Designing a minibinder for an ASCH domain-containing protein

A phenylalanine in a loop marks this site on the ASCH domain-containing protein, alongside strands that mix hydrophobic and charged side chains. All structures and outcomes here come from modelling and remain unverified by experiment.

Target sequence: MKPLKLVLTDHWFEEIKSGHKTHEYRNFTPYWENRLQKFEFSQGYFVQFQKAYRKNPERMTFKIDNIRLVDGKNTDLHIDGLVFDIELGERIR

Starting design: DKKEKLREFVEEELEELLSMQKKISPKTLFRAMVFAIRQVARRAKKFDDKDIDDNLRRLRREFKQGNYEKFFDAFREIIQSILRQ

Here is the predicted structure of the unmutated complex.
Amino acid sequence: MKPLKLVLTDHWFEEIKSGHKTHEYRNFTPYWENRLQKFEFSQGYFVQFQKAYRKNPERMTFKIDNIRLVDGKNTDLHIDGLVFDIELGERIR
Amino acid sequence: DKKEKLREFVEEELEELLSMQKKISPKTLFRAMVFAIRQVARRAKKFDDKDIDDNLRRLRREFKQGNYEKFFDAFREIIQSILRQ
């Protein structure tokens, strides 16, 4: 199964790696609607994070436990509107 | 057990959308409900693109009529239909 692949800044990558951040957010746009609509939780869905854009970047893979729509005002996106809330589960790699 | 988790997902999404309806455009609300319906259908393993498209056309018609109470009722009916089977 192909994981969802996301690139993070160094800071947010380390926040997820340390366990301080267990939710990742994306703006509620047609692009993300299409990317996030097609996965199936029953077969396991995974996200692979990449640490910035550099040669041979560090990567880590997490299980996705849920995807919801929430108010983005109090998220790290600070969007007064709907955002996708990707709830992270167990780290696989 | 899975149906209970799906019901909880639906109730949480509906509550969030209701709390947000004054802050987001009607078009955004419609797109959010489409996403929620598709998610419930996929998690229930009852996703048939044709059946989902037919349900979404009904939801779109209620949306265009501007009666938000009927719009939310249509959403709830679609979800309950998916969960019944």

The 85-residue binder meets the target with its first two helices and the loop between them. The first helix follows the target's strand around Arg68 to Asp71, while the second runs from that loop phenylalanine, Phe28, past Gln37. Every change is made in the binder and compared with the running best, initially the starting design.

Trial 1, p.Phe35Glu + p.Arg42Leu in the second helix, gives a far poorer predicted binder. Originally, Phe35 lies against the target's Gln37, Leu69 and Phe84, and Arg42 hydrogen-bonds to the Gln37 backbone. The variant cannot be placed reliably. A charge on a hydrophobic patch and a lost hydrogen bond are both plausible causes.

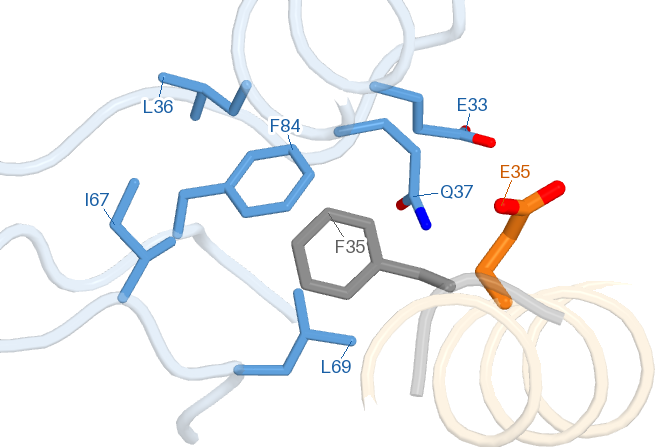
The change p.Phe35Glu, laid onto the earlier pose near target Gln37, Leu69 and Phe84, with the old side chain gray, the new one orange and target residues blue. These views use one predicted model apiece and draw its polar contacts as dashes; only those that persist from model to model count as bonds in the text.

Trial 2, p.Glu13Gln in the first helix, is computed to be favorable and becomes the running best. Both side chains touch the target's Arg68 and Leu69 and hydrogen-bond to the Leu69 backbone. A neutral amide may suit that backbone better than a carboxylate, though the contacts show no clear gain.

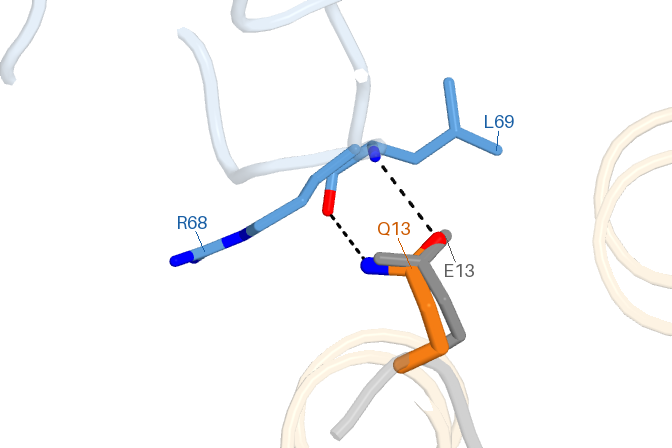
The change p.Glu13Gln beside target Arg68 and Leu69.

In trial 3, p.Thr28Leu underperforms in silico. This second-helix position rests against the target's Phe28 before and after, so the contacts leave the decline unexplained. Extra hydrophobic bulk evidently does not help.

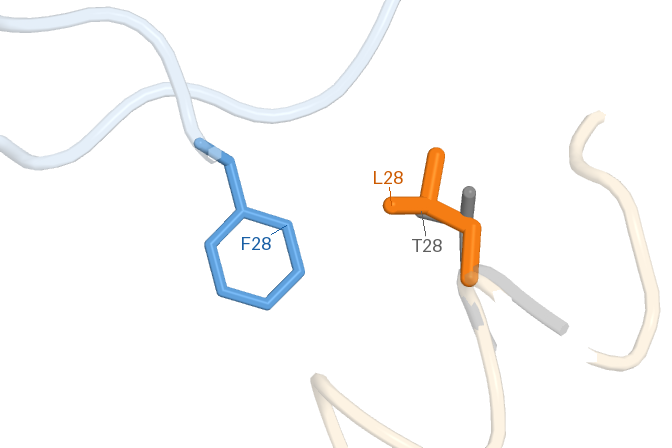
The change p.Thr28Leu beside target Phe28.

Trial 4, p.Glu16Tyr, is computed to be strongly unfavorable. Tyrosine keeps the glutamate's contact with target Val70 and its hydrogen bond to the Asp71 backbone, and also reaches Leu69 and Leu82. However, binder Glu12 loses its salt bridge to Arg68, and binder Met20 leaves Asp71 and Gly81. The larger side chain may unseat the first helix.

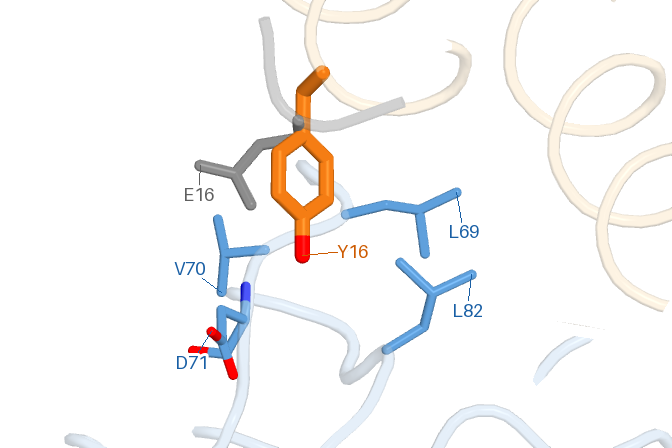
The change p.Glu16Tyr among target Leu69, Val70, Asp71 and Leu82.

With p.Arg31Glu, trial 5 yields a poorer predicted binder. The second-helix arginine forms a salt bridge with target Glu33, hydrogen-bonds to the Phe28 backbone and touches Phe28 and Pro30. Glutamate retains only the Phe28 contact and sits near Glu33, probably replacing attraction with repulsion.

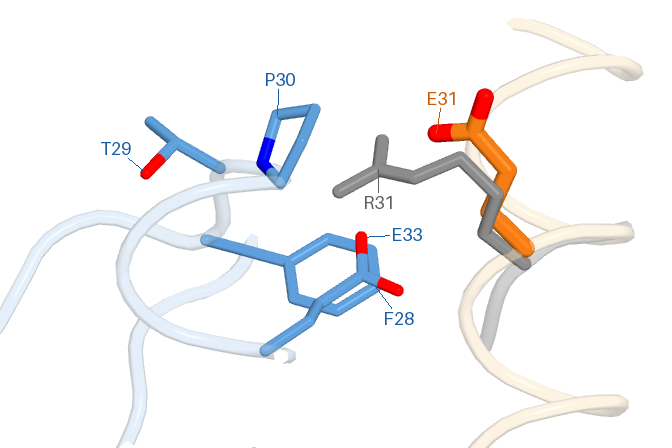
The change p.Arg31Glu near target Phe28, Pro30 and Glu33.

Trial 6, p.Phe9Asn in the first helix, leaves predicted binding about level, and the running best stays. Contact moves from the target's Arg68 to Asn66, with mixed gains and losses elsewhere. The ring appears dispensable.

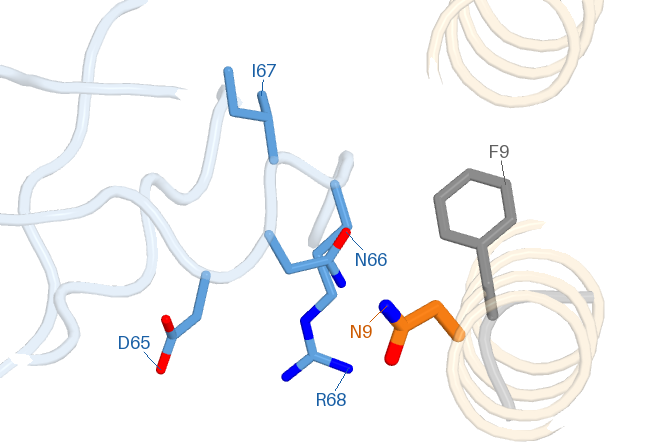
The change p.Phe9Asn near target Asn66 and Arg68.

Trial 7 combines p.Glu16Arg + p.Phe35His and underperforms badly in silico. Arg16 still touches target Val70 but loses the hydrogen bond to the Asp71 backbone. His35 keeps Leu69 and hydrogen-bonds to Glu40, giving up the phenylalanine's contacts with Ile67, Arg68 and Phe84. Binder Gln13 also loses its backbone hydrogen bond. Either change could be responsible.

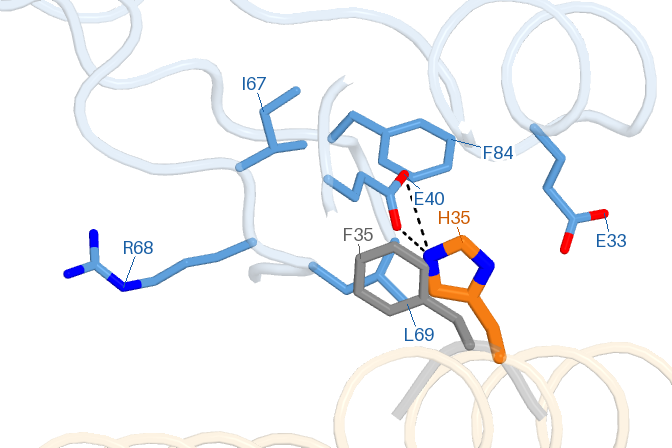
The change p.Phe35His near target Glu40, Leu69 and Phe84.

For trial 8, p.Arg38Lys is computed to be roughly neutral and is not kept. The second-helix arginine only grazes target Gln37, whereas lysine touches Phe41. Either basic residue seems acceptable here.

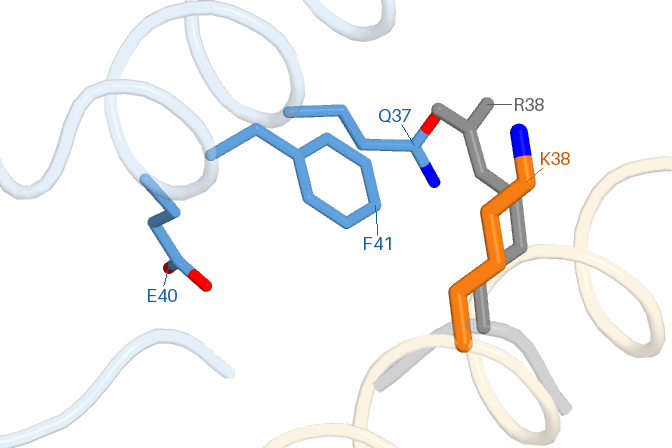
The change p.Arg38Lys near target Gln37, Glu40 and Phe41.

Trial 9, p.Gln13Trp + p.Glu16Arg, produces a much poorer predicted binder. Trp13 touches target Leu69 but loses Arg68 and the hydrogen bond to the Leu69 backbone. Arg16 loses the bond to the Asp71 backbone and brings positive charge close to Arg68. Together they probably loosen the first helix from the strand.

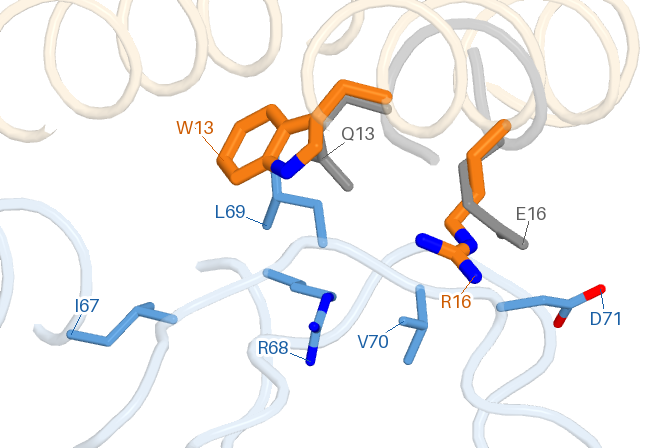
The changes p.Gln13Trp + p.Glu16Arg along target Arg68, Leu69, Val70 and Asp71.

In trial 10, p.Gln13Tyr + p.Phe35Leu is computed to be highly unfavorable. Tyr13 stays against target Arg68 and Leu69 without the backbone hydrogen bond. Leu35 keeps Leu69 and Phe84 but no longer reaches Ile67 or Arg68. Both lost bonding and reduced coverage may contribute.

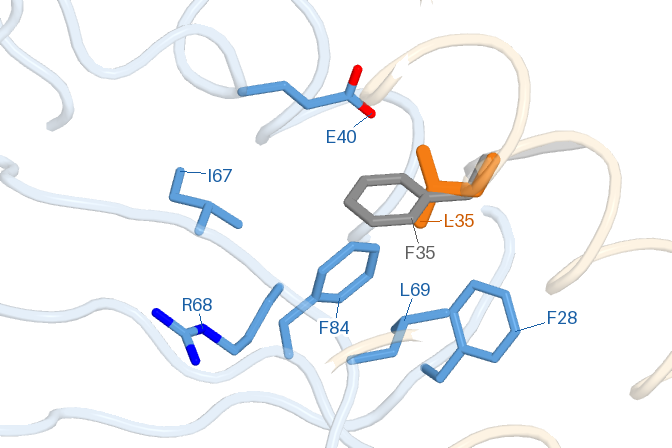
The change p.Phe35Leu near target Ile67, Arg68, Leu69 and Phe84.

Trial 11, p.Phe35Tyr, performs on a par with the running best in silico and is not adopted. The ring remains against target Leu69 and Phe84, trading Ile67 and Arg68 for Gln37. This patch apparently tolerates a hydroxyl on the same six-membered ring.

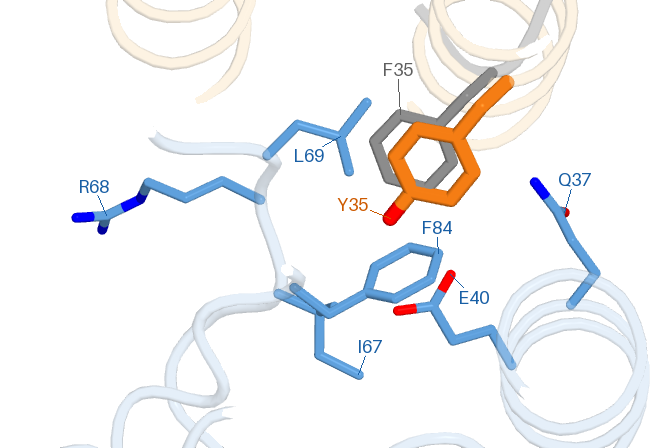
The change p.Phe35Tyr near target Gln37, Leu69 and Phe84.

Trial 12, p.Phe9Tyr, makes little computed difference and is set aside. The ring leaves target Arg68 and only brushes Asn66 and Ile67. As with asparagine, the result suggests that position 9 contributes little.

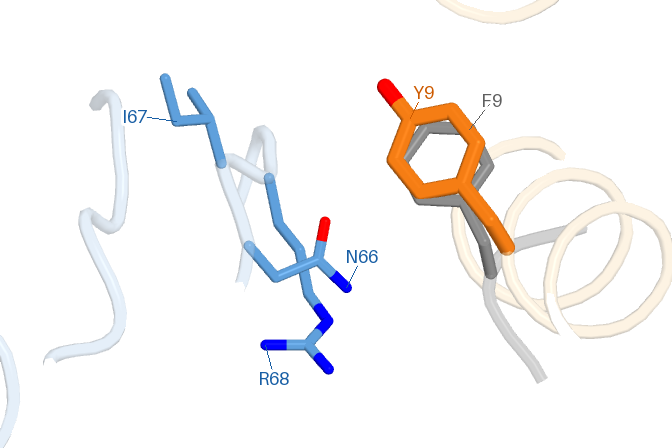
The change p.Phe9Tyr near target Asn66, Ile67 and Arg68.

Trial 13, p.Phe35Leu + p.Gln39His, underperforms by a wide margin in silico. Leu35 keeps target Phe84 but shifts from Ile67, Arg68 and Leu69 toward Phe28 and Glu33. Position 39 makes only glancing contact either way. Binder Glu12 loses its salt bridge, and binder Arg31 and Arg43 lose hydrogen bonds to the target's backbone, suggesting a broader shift that cannot be assigned to either change.

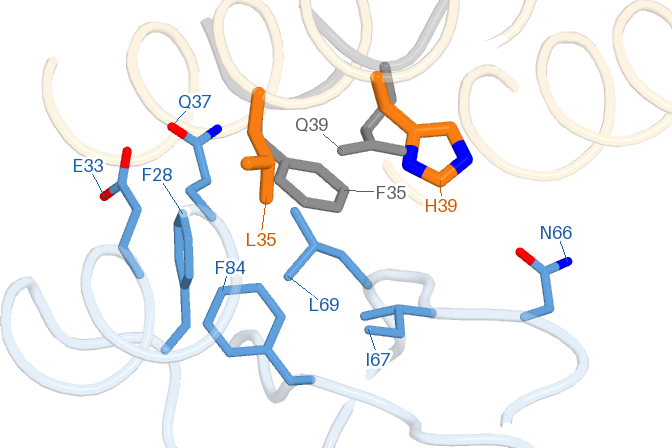
The changes p.Phe35Leu + p.Gln39His near target Phe28, Glu33, Asn66, Leu69 and Phe84.

Trial 14 introduces p.Ala32Val + p.Arg42His, giving a far poorer predicted binder. In the running best, Ala32 sits against target Phe28, and Arg42 lightly touches Gln37 and Glu40. No dependable arrangement emerges for the variant. Valine might crowd Phe28, but the histidine could also be at fault.

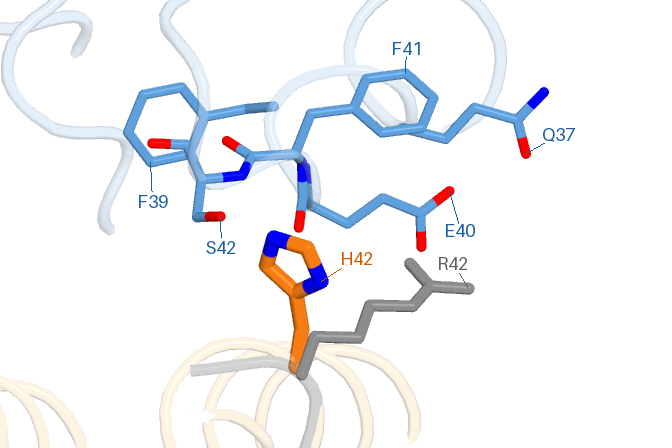
The change p.Arg42His, laid onto the earlier pose near target Gln37, Glu40 and Phe41.

Trial 15, p.Lys2His + p.Ala36Val, outperforms the running best in silico, and both changes are carried forward. Neither original residue contacts the target consistently. His2, early in the first helix, now meets target Phe41, while Val36 in the second helix grazes Leu69. Binder Phe35 exchanges Ile67 for Leu36. Ring contact and a little extra hydrophobic filling could each help, but their effects are not separated.

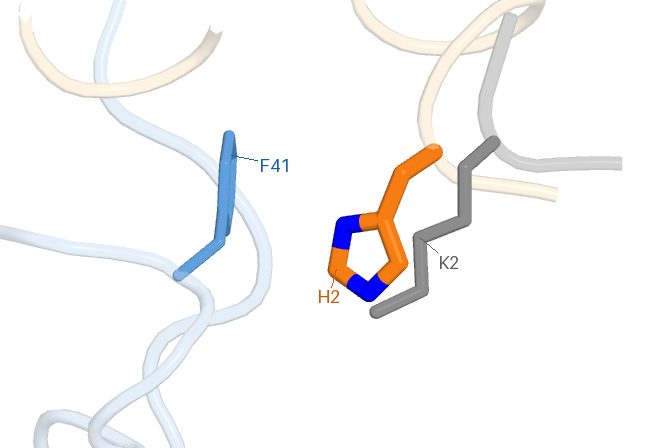
The change p.Lys2His beside target Phe41.

In trial 16, p.Val10Ala is computed to be about neutral, so valine stays. Neither side chain at this first-helix position makes lasting contact with the target, which probably explains the tolerance.

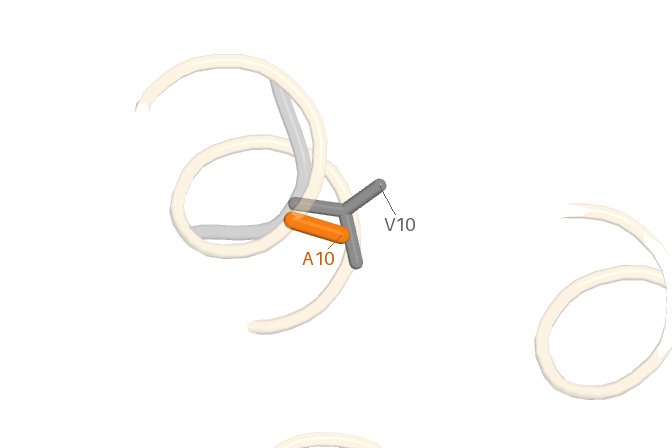
The change p.Val10Ala, with no target residue close enough to be drawn.

Trial 17, p.Ile24Trp in the connecting loop, results in a poorer predicted binder. Isoleucine touches target Leu82. Tryptophan spreads onto Asp80 and Gly81 as well, while binder Met20 loses Gly81. The large ring may compete with its neighbour for space.

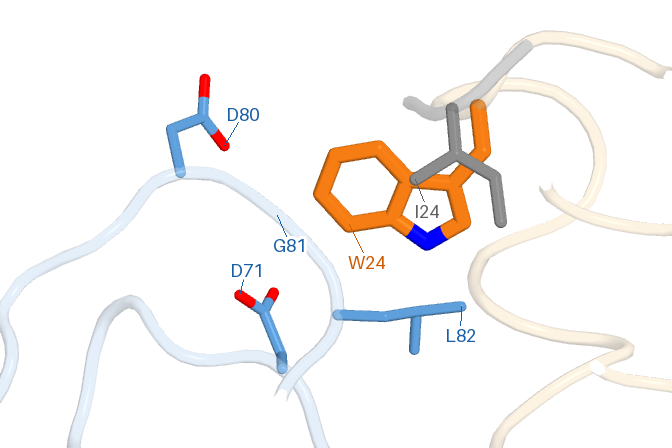
The change p.Ile24Trp near target Asp80, Gly81 and Leu82.

Trial 18, p.Ala32Asp + p.Arg38Phe, is computed to be severely unfavorable. Ala32 and Arg38 previously touch target Phe28 and Gln37, respectively, but the variant's placement is too uncertain to read. Like valine, aspartate may be too large beside Phe28, and it adds a charge, though neither is tested alone.

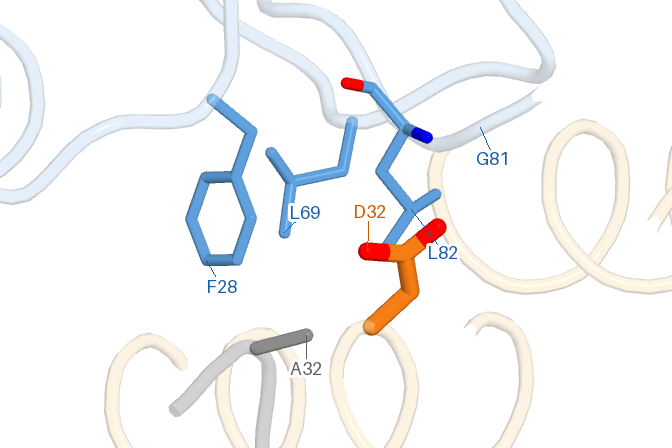
The change p.Ala32Asp, laid onto the earlier pose near target Phe28, Leu69 and Leu82.

With p.Phe35Ile + p.Arg43Tyr, trial 19 underperforms in silico. Ile35 keeps target Leu69 and Phe84 but trades Leu36 and Gln37 for Phe28 and Glu33. Arg43 touches target Phe39 and Phe41 and hydrogen-bonds to Asn66 and the Ile67 backbone, whereas tyrosine makes no steady contact. New first-helix contacts with Phe41 apparently fail to offset the combined losses.

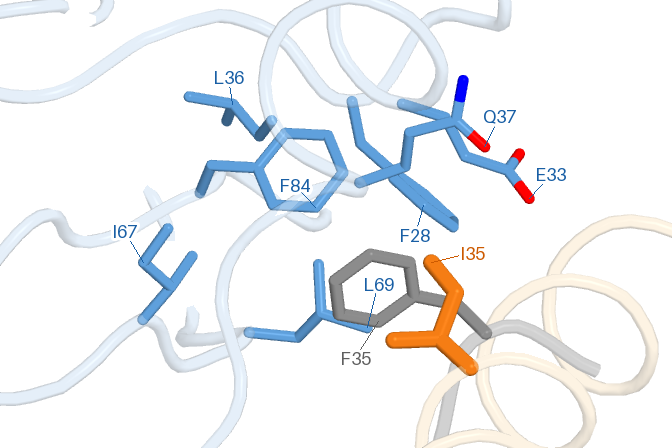
The change p.Phe35Ile near target Phe28, Glu33, Leu69 and Phe84.

The overall best is the design from trial 15, carrying p.Lys2His + p.Glu13Gln + p.Ala36Val. It is a far better predicted binder than the starting design, and its interface is modelled with confidence.

Final design: DHKEKLREFVEEQLEELLSMQKKISPKTLFRAMVFVIRQVARRAKKFDDKDIDDNLRRLRREFKQGNYEKFFDAFREIIQSILRQ

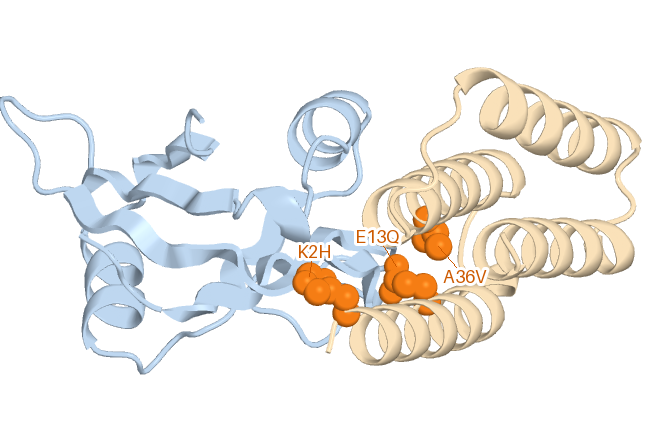
The final complex, with the target pale blue, the binder pale orange and side chains that differ from the start as orange spheres.

Along the target's strand, the predictions favor slender polar side chains that hydrogen-bond to the backbone: binder Gln13 at Leu69 and Glu16 at Asp71. Binder Glu12 pairs with Arg68, while Leu17, Met20 and Ile24 cover Leu82. In the second helix, they favor phenylalanine or tyrosine at position 35 over target Leu69 and Phe84, and a positive Arg31 opposite Glu33. Paired changes also suggest keeping Ala32 small and Arg43 available for hydrogen bonding, and support His2 and Val36 together.

Positions 9 and 10 tolerate the changes tried, and position 38 accepts lysine. The predictions disfavor added bulk at binder positions 16, 24 and 28 and a negative charge at 31. Large aromatics at 13 and smaller or charged residues at 35 also fare poorly, although only combinations test them. On this target, touching more residues is not enough to improve predicted binding when neighbouring contacts are lost.